# Fitting an Antibody Fv to a Greasy, Lysine-Edged Face of an EthD Domain Protein

The target is an EthD domain-containing protein from the fungal family Sporocadaceae, and the binder is an antibody Fv made of a VH and a VL chain. The site poses a mixed chemical problem. Part of it is greasy and rewards side chains that shed water easily. Beside this lies exposed backbone, whose polar groups want hydrogen-bonding partners. Around these sit charged side chains, both lysine and glutamate, where the sign of an approaching charge matters. A good binder has to answer all three demands at once.

All structures and binding effects described here come from computation; none was measured in a laboratory.

Residues are numbered sequentially along each chain as shown, not by an antibody numbering scheme.

Target sequence: MAPVILNVAYPSGSDFNVEYYTSKHIPLAVEGWKAITSGLKDWKLYTPLGDNSPYAAVLEVTFESMEALVSVQTKAPAELQTKLKEDLVNYSTKPPSMWVSELKASL

Starting binder, VH and VL: VH: EVQLVESGGGLVKPGGSLKLSCAASGFTFSLYAMSWVRQTPEKRLEWVATISAGGSYTYYPDSVKGRFTISRDNAKNSLYLQMSSLRSEDTAMYYCARDSNEIFPWGYFAYWGQGTSVTVSS VL: EIVLTQSPALMAASPGEKVTITCSVSLSIKGAYIFWYQQKSETSPKPWIYGASDLASGVPVRFSGSGSGTSYSLTISSMEAEDAATYYCQQNRREPWTFGGGTKLEIK

Modelled complex:
């Protein structure tokens, strides 16, 4: 099984609050999702150093397989997902883009 | 290119049933939540139903809950809306819509089909 | 349910005029939850503005979006004939996701 990454990105100009996101929002998501699967392995948050990025922040959540990610998608309580969506007001003025990537190669 | 093509609309009497279909192409259908949105003859837009990418969760406003069932077949790249106990106020153009985000629905309709017309009349 | 009220329901503008269309929201929300669509006669709605202020791909720069709390606006800095359409606002803060009643914009 190949690892997959759920990417969650917020556009430039979102007044993105890194401290709130890392201390409040990500823990809410990760604790809830880890109750569903042991396949959530890692997360990393990146912010740009320069001005050329279309994003103010990019979160990468690593799942051991697509099956692990799908289990979260299918089993996460609707209440958790609603809380996560409603929390946006606390860290971003703009909505996220979300997409899934498959690991094809690495060092 | 993303394409959504609705079908199955027509004329039906009150209390009747109708099943709408939407054929999707140009994207990985199984990664996206999908929705139905309708436009009434008065040109008002109403969200009707949403289904998660895997098909496990369905969402409806109270106006159609219990009467409409959204479903999908990811192997056929197809979305469906089973409508029953139809009323005159269900008369509308029904659009298939793709959510903006993969995996988790966001409720922003990034792509719309051309629509299929449903008329509920005696 | 969050109700969106658009004003005016119908308006006309001459080429070159500034146009402002408003969307009032029954509950204070952030612009991240506000979207605009353009619909021309006999076509489906098209994404136009997302997150209250960001233009969708291909939207002319004469369009802009703004607002906060309970009041949001779509503005055309200089009306062109191709801008004649119906414009809808939409919120996704809470289900049911709801649309405004539309503003039909005509060219004089």
């Amino acid at each position: 099984m190949a690892p997959v990454i759920l990417n969650v990105a917020y556009p430039s100009g979102s007044d993105f609050n890194v401290e709130y996101y890392t201390s409040k929002h990500i823990p809410l998501a990760v604790e809830g999702w880890k109750a569903i699967t042991s396949g959530l392995k890692d997360w990393k948050l990146y912010t740009p150093l320069g001005d050329n990025s279309p994003y103010a922040a990019v979160l990468e959540v690593t799942f051991e397989s697509m099956e692990a990610l799908v289990s979260v998608q299918t089993k996460a309580p609707a209440e958790l997902q609603t809380k996560l969506k409603e929390d946006l007001v606390n860290y971003s003025t703009k909505p996220p883009s979300m997409w899934v990537s498959e690991l094809k190669a690495s060092l | 290119e993303v394409q959504l093509v609705e079908s199955g609309g027509g004329l039906v009497k009150p209390g009747g049933s109708l099943k709408l279909s939407c054929a999707a192409s140009g994207f990985t259908f199984s990664l996206y939540a999908m929705s139905w949105v309708r436009q009434t003859p008065e040109k008002r837009l109403e969200w009707v139903a949403t289904i998660s990418a895997g098909g496990s969760y369905t969402y409806y406003p109270d106006s159609v809950k219990g009467r409409f069932t959204i479903s999908r077949d990811n192997a056929k790249n197809s979305l469906y809306l089973q409508m029953s106990s139809l009323r005159s106020e269900d008369t509308a153009m029904y659009y298939c819509a793709r959510d903006s985000n993969e995996i988790f629905p966001w409720g922003y309709f990034a792509y719309w089909g051309q629509g299929t017309s449903v008329t509920v009349s005696s | 349910e969050i109700v969106l009220t658009q004003s005016p329901a119908l308006m006309a503008a001459s080429p070159g005029e500034k146009v402002t269309i408003t969307c009032s929201v029954s509950l204070s929300i952030k612009g991240a939850y506000i979207f605009w669509y353009q619909q021309k006669s006999e076509t489906s709605p098209k994404p136009w503005i997302y997150g209250a202020s960001d233009l969708a791909s291909g939207v002319p720069v004469r369009f802009s979006g703004s607002g906060s709390g309970t009041s949001y606006s779509l503005t055309i800095s200089s009306m062109e004939a191709e801008d004649a359409a119906t414009y809808y606002c939409q919120q996704n803060r809470r289900e049911p996701w709801t649309f405004g009643g539309g503003t039909k914009l005509e060219i004089k």

In the starting model, the third VH loop (CDR-H3) supplies much of the contact. VH Phe104 and Ile103 lie against greasy target residues, while Asn101 and Glu102 hydrogen-bond along the target's Pro96–Val100 stretch. VH Tyr57, in CDR-H2, reaches target Thr74–Ala76. The VL chain covers the region around target Lys85, Glu86 and Lys94. Each step below changes the working design, which is the best design so far.

## Step 1. VL p.Tyr33Gln

Summary for VL p.Tyr33Gln: a predicted setback. Tyr33 sits in CDR-L1, where its side chain hydrogen-bonds to the backbone of target Lys85 and Glu86 and its ring rests on Leu88 and Val89. Gln33 keeps only a marginal contact with Val89. Nearby, VL Arg93 also loses its contact with target Glu86, although VH Tyr57 and VL Ala32 each gain a neighbor. A likely reason is that glutamine, though polar, lacks the aromatic surface that tyrosine offers the greasy residues here. The working design keeps Tyr33.

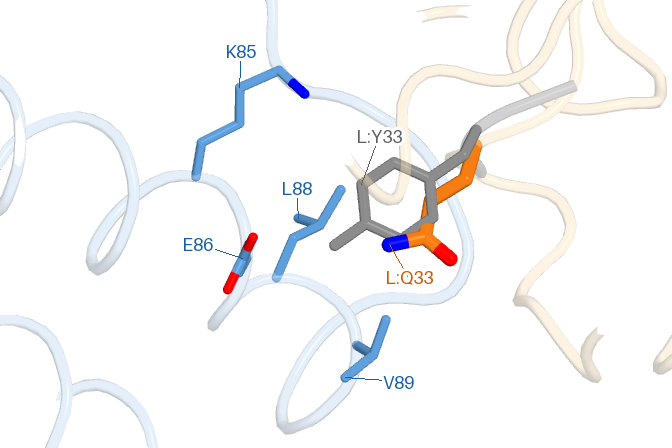
Close-up of VL p.Tyr33Gln with target Lys85, Glu86, Leu88 and Val89; the old side chain is gray, the new one orange and the target residues blue. In every panel, a dashed line is a polar contact in that particular model; some don't hold up in repeat predictions, and the text doesn't count them.

## Step 2. VH p.Asn101Ile

The VH p.Asn101Ile variant's engagement with the target likely fades, and by a large margin. Asn101 belongs to CDR-H3. Its side chain hydrogen-bonds to the backbone of target Pro96 and Met98, and it also touches Ser97 and Met98. For the isoleucine variant, the model gives no reliable placement of the binder, so its new contacts cannot be read. The loss fits a simple inference: isoleucine's side chain is purely hydrocarbon and cannot make the hydrogen bonds that asparagine made. The working design retains Asn101.

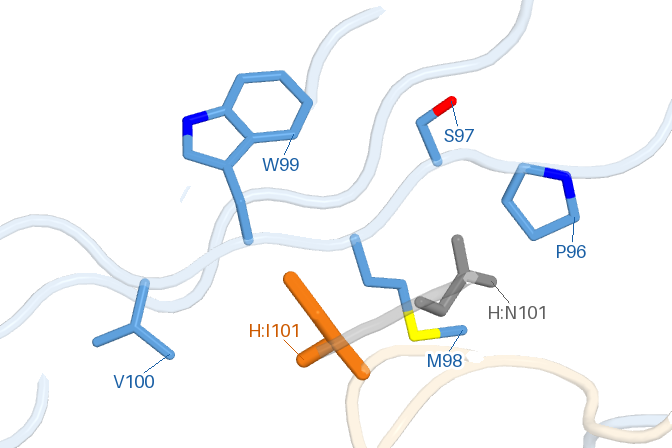
Close-up of VH p.Asn101Ile, with the variant laid onto the earlier design's pose, near target Pro96, Ser97, Met98, Trp99 and Val100.

## Step 3. VL p.Asn92Gly

With VL p.Asn92Gly, binding improves relative to the working design, according to the prediction. Asn92 lies in CDR-L3, where its backbone hydrogen-bonds to target Lys85 and its side chain leans on the same lysine. Gly92 preserves the backbone hydrogen bond and gives up the side-chain contact. Elsewhere the changes are mixed. VH Ala53 now touches target Gln73, VH Tyr57 reaches Ala76 and VL Ala32 meets Pro95, but VH Tyr57 loses its hydrogen bond to the backbone of Thr74, VH Trp106 leaves Met98 and VL Arg93 leaves Glu86. The asparagine side chain seems dispensable, but these contacts do not clearly explain the gain. Gly92 enters the working design.

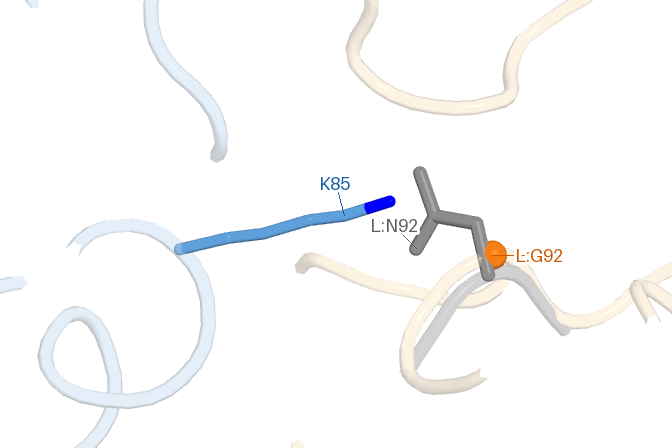
Close-up of VL p.Asn92Gly beside target Lys85.

## Step 4. VH p.Phe104Ser

For binding to the target, VH p.Phe104Ser is predicted to be severely harmful. Phe104, in CDR-H3, rests against target Leu6, Trp33, Gln73, Gln81 and Met98. Ser104 touches only Met98. The neighborhood shifts too: VH Ala53 loses Gln73, and VH Tyr57 loses its hydrogen bonds to the backbone of Lys75 and Ala76, while VH Ile103 gains a backbone hydrogen bond to Gln73. The probable cause is size and polarity, since a small polar side chain cannot cover the greasy surface that phenylalanine covered. Phe104 stays in the working design.

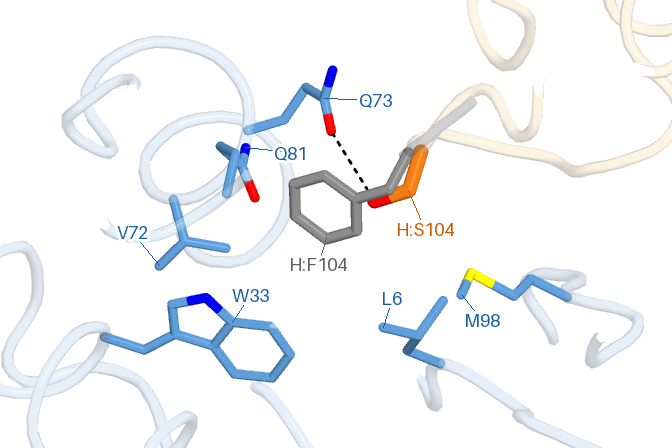
Close-up of VH p.Phe104Ser among target Leu6, Trp33, Val72, Gln73, Gln81 and Met98.

## Step 5. VH p.Tyr57Arg

Following VH p.Tyr57Arg, the binder–target complex shows improved binding in the prediction. In the working design, the CDR-H2 residue Tyr57 lies over target Thr74, Lys75 and Ala76 and hydrogen-bonds to the backbone of the last two. Arg57 trades that packing for side-chain hydrogen bonds to the backbone of all three. VL Arg93 also gains a salt bridge with target Glu86, while VH Ala53, VH Phe104 and VL Tyr33 each lose one contact. Arginine can form several hydrogen bonds at once, which may suit this run of exposed backbone. Arg57 joins Gly92 in the working design.

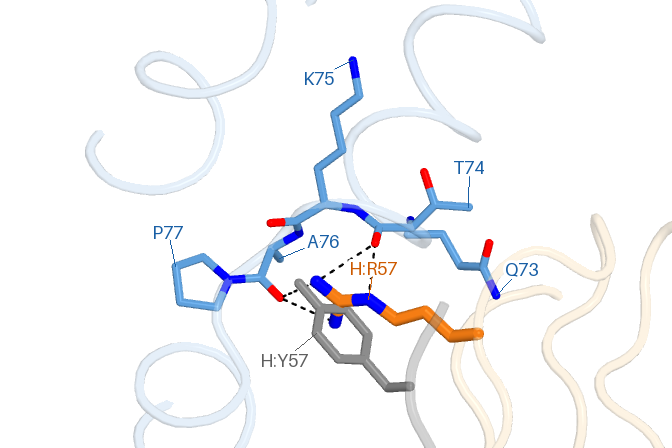
Close-up of VH p.Tyr57Arg with target Gln73, Thr74, Lys75, Ala76 and Pro77.

## Step 6. VH p.Phe104Trp

Summary for VH p.Phe104Trp: a predicted improvement. This step returns to the CDR-H3 position that sits over the greasy patch. Phe104 touches target Leu6, Trp33, Gln73 and Met98. Trp104 keeps the last three, leaves Leu6, and adds Val72 and Gln81. Tryptophan remains aromatic but is larger, so it plausibly covers more of this surface. Trp104 enters the working design alongside VL Gly92 and VH Arg57.

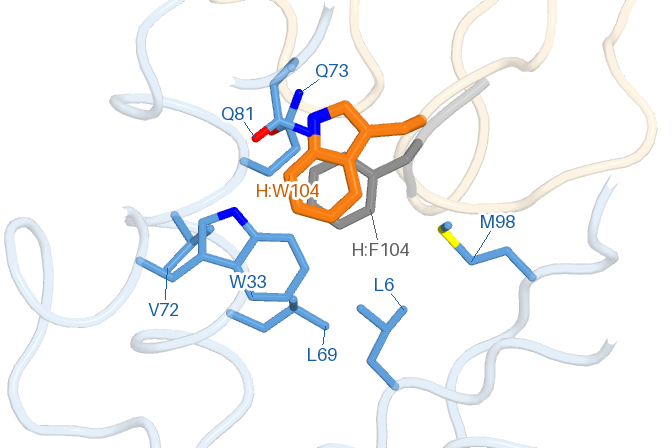
Close-up of VH p.Phe104Trp with target Leu6, Trp33, Leu69, Val72, Gln73, Gln81 and Met98.

## Step 7. VH p.Glu102Gln

The VH p.Glu102Gln variant's engagement with the target likely remains steady. Glu102, in CDR-H3, shares a backbone-to-backbone hydrogen bond with target Met98, rests on Trp99, and uses its side chain to hydrogen-bond to the backbone of Val100. Gln102 reproduces every one of these contacts. The two side chains are similar in size and both can hydrogen-bond, so the negative charge appears to matter little here. With no predicted advantage, the mutation is not adopted, and Glu102 remains.

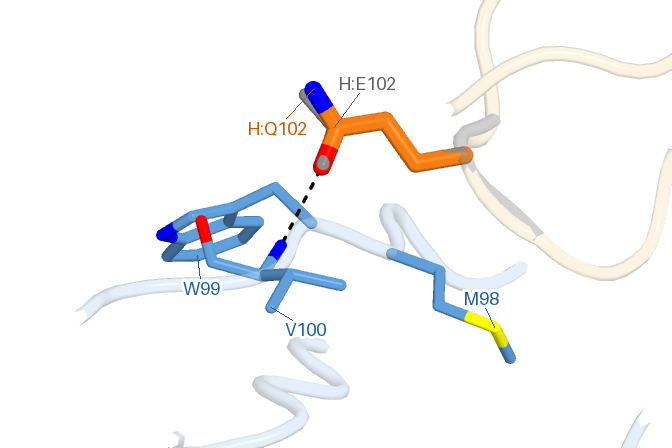
Close-up of VH p.Glu102Gln alongside target Met98, Trp99 and Val100.

## Step 8. VL p.Tyr33Arg

With VL p.Tyr33Arg, predicted binding deteriorates sharply relative to the working design. Tyr33 now hydrogen-bonds to the backbone of target Lys85 and rests against that residue. Arg33 still touches Lys85, but brings a positive charge close to the lysine's own. The backbone hydrogen bond from VL Gly92 to Lys85 disappears as well. Repulsion between like charges is the likely problem, one that the neutral glutamine tried earlier at this position did not have. Tyr33 stays.

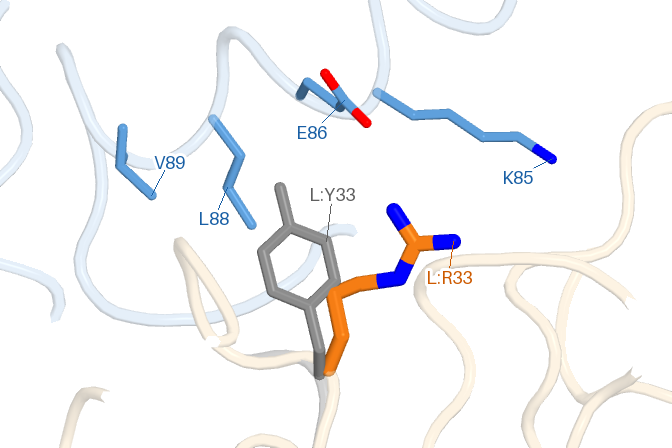
Close-up of VL p.Tyr33Arg near target Lys85, Glu86, Leu88 and Val89.

## Step 9. VH p.Ile103Lys

For binding to the target, VH p.Ile103Lys is predicted to be very harmful. Ile103, in CDR-H3, nestles against target Leu69, Gln73 and Val100. The model cannot place the lysine variant dependably, so there are no trustworthy new contacts to compare. A reasonable inference is that a charged side chain is costly where isoleucine had met largely greasy surroundings. The working design keeps Ile103.

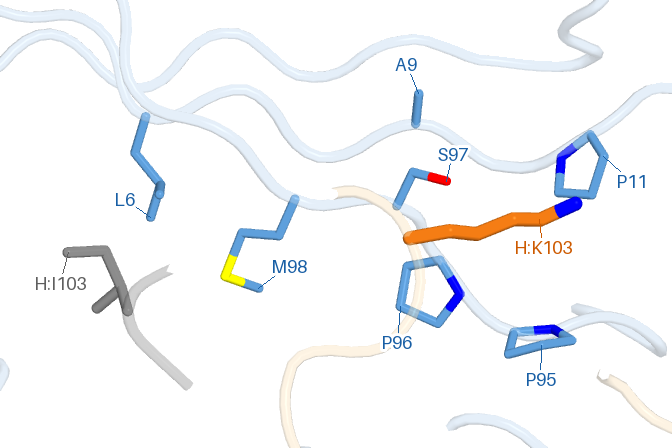
Close-up of VH p.Ile103Lys, with the variant laid onto the earlier design's pose, near target Leu6, Ala9, Pro11, Pro95, Pro96, Ser97 and Met98.

## Step 10. VH p.Trp104Ala

Following VH p.Trp104Ala, the binder–target complex shows severely impaired binding in the prediction. Trp104 spans target Trp33, Val72, Gln73, Gln81 and Met98, whereas Ala104 makes only slight contact with Gln73 and Met98. VL Ala32 also loses its contact with target Pro95. Alanine is nonpolar, so lost size and aromatic surface are the likelier explanation than polarity. Trp104 remains in the working design.

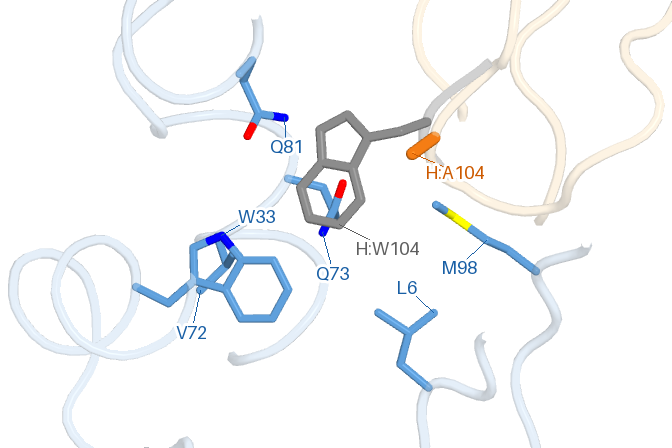
Close-up of VH p.Trp104Ala with target Leu6, Trp33, Val72, Gln73, Gln81 and Met98.

## Step 11. VH p.Ile103Asp

Summary for VH p.Ile103Asp: a large predicted setback. Ile103 again starts out against target Leu69, Gln73 and Val100. Asp103 instead contacts Lys85 and forms a salt bridge with it, but the whole binder adopts a different pose. A favorable charge pair therefore does not rescue the variant. As with lysine here, putting a charge in place of a greasy side chain probably sacrifices the original fit. Ile103 is retained.

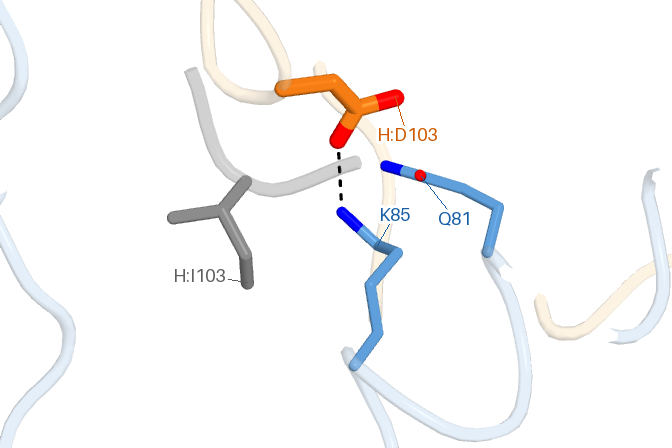
Close-up of VH p.Ile103Asp, with the old binder laid onto the new pose, near target Gln81 and Lys85.

## Step 12. VL p.Arg94Tyr

The VL p.Arg94Tyr variant's engagement with the target likely fades. In the working design, the CDR-L3 residue Arg94 forms a salt bridge with target Glu86. Tyr94 makes only faint contact with that glutamate, and the neighboring VL Arg93 loses its own salt bridge to it. VL Tyr33 gains contact with Leu88, which does not offset the loss. The simplest reading is that tyrosine lacks the positive charge that Glu86 favors. Arg94 stays.

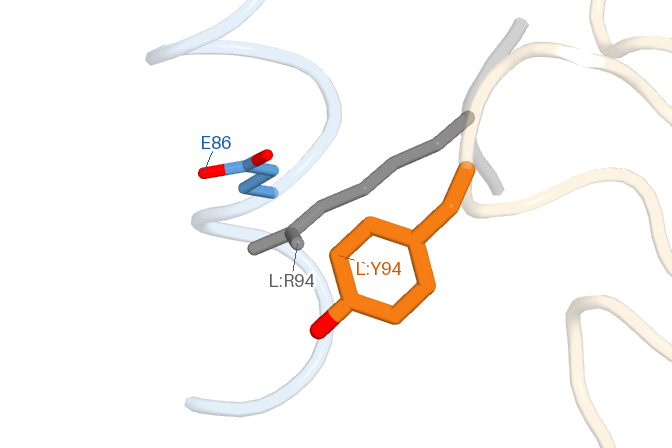
Close-up of VL p.Arg94Tyr facing target Glu86.

## Step 13. VH p.Leu31Pro

With VH p.Leu31Pro, binding deteriorates relative to the working design, again as a prediction. Leu31, in CDR-H1, has only a glancing contact with target Met66, and Pro31 has no lasting contact at all. Meanwhile, VH Ser56 gains contact with Thr74. So small a change at the interface does not explain the result. Leu31 is kept.

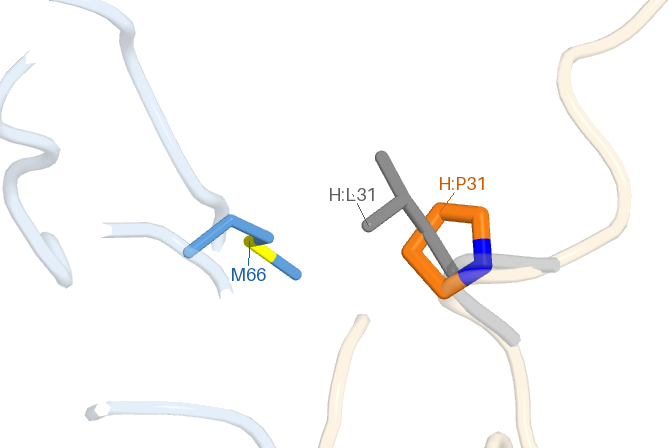
Close-up of VH p.Leu31Pro near target Met66.

## Step 14. VL p.Gly51Tyr

For binding to the target, VL p.Gly51Tyr is predicted to be harmful. Gly51, in CDR-L2, lightly grazes target Pro95. Tyr51 settles against that proline more fully, yet VL Ala32 loses its contact with Lys94. The added contact evidently does not pay for itself; the bulk of tyrosine may disturb its surroundings, though the contacts alone cannot settle this. Gly51 remains.

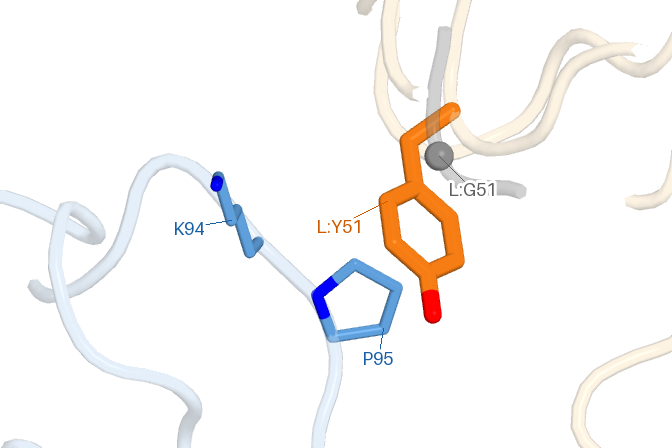
Close-up of VL p.Gly51Tyr with target Lys94 and Pro95.

## Step 15. VL p.Arg94Phe

Following VL p.Arg94Phe, the binder–target complex shows impaired binding in the prediction. Arg94's salt bridge with target Glu86 gives way to a faint touch from Phe94, and VL Arg93 loses its salt bridge too. Phenylalanine, like the tyrosine tried here, is aromatic but uncharged, so the missing positive charge is again the likely cause. Arg94 stays in the working design.

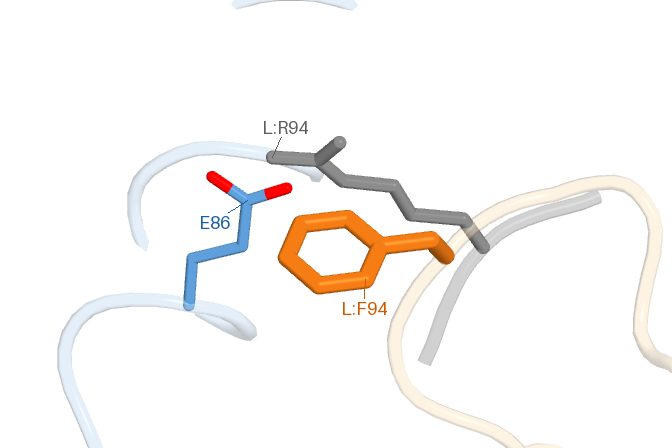
Close-up of VL p.Arg94Phe facing target Glu86.

## The resulting design

The best design overall carries VL p.Asn92Gly + VH p.Tyr57Arg + VH p.Phe104Trp. It is predicted to bind far better than the starting binder, and its modelled interface is confident.

Best binder, VH and VL: VH: EVQLVESGGGLVKPGGSLKLSCAASGFTFSLYAMSWVRQTPEKRLEWVATISAGGSRTYYPDSVKGRFTISRDNAKNSLYLQMSSLRSEDTAMYYCARDSNEIWPWGYFAYWGQGTSVTVSS VL: EIVLTQSPALMAASPGEKVTITCSVSLSIKGAYIFWYQQKSETSPKPWIYGASDLASGVPVRFSGSGSGTSYSLTISSMEAEDAATYYCQQGRREPWTFGGGTKLEIK

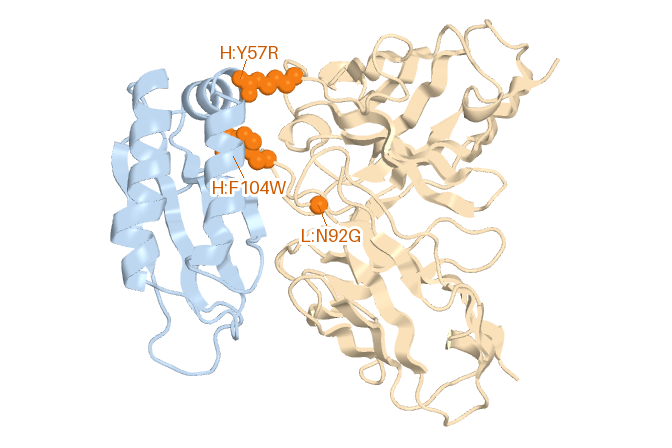
The whole final complex, with the target pale blue, the binder pale orange, and the side chains that differ from the start shown as orange spheres.

## What this target wants from a binder

The predictions favor a CDR-H3 that meets the greasy patch with greasy side chains. VH position 104 wants a large aromatic: tryptophan is favored over phenylalanine, while serine and alanine both cost heavily. Position 103 favors isoleucine, and a charge of either sign is best avoided. Alongside them, position 101 wants asparagine, whose side chain can hydrogen-bond to target backbone, rather than a greasy replacement. At position 102, glutamate and glutamine look interchangeable.

At VH position 57, arginine is favored over tyrosine, probably because it can hydrogen-bond along the backbone of target Thr74–Ala76.

On the VL side, charge needs care. Position 33 favors tyrosine; glutamine weakens predicted binding, and arginine, close to target Lys85, weakens it far more. Position 94 favors arginine opposite target Glu86 over either uncharged aromatic tried. Position 92 favors glycine over asparagine, and its backbone hydrogen bond to Lys85 survives that change, though the reason for the gain remains unclear. The predictions also advise against proline at VH 31 and tyrosine at VL 51, with less certain explanations.

The broader lesson is to match each side chain to its immediate surroundings: aromatic bulk over the greasy patch, hydrogen-bonding groups along exposed backbone, and positive charge toward Glu86 but away from Lys85. A new contact or salt bridge is not enough if it costs the fit around it.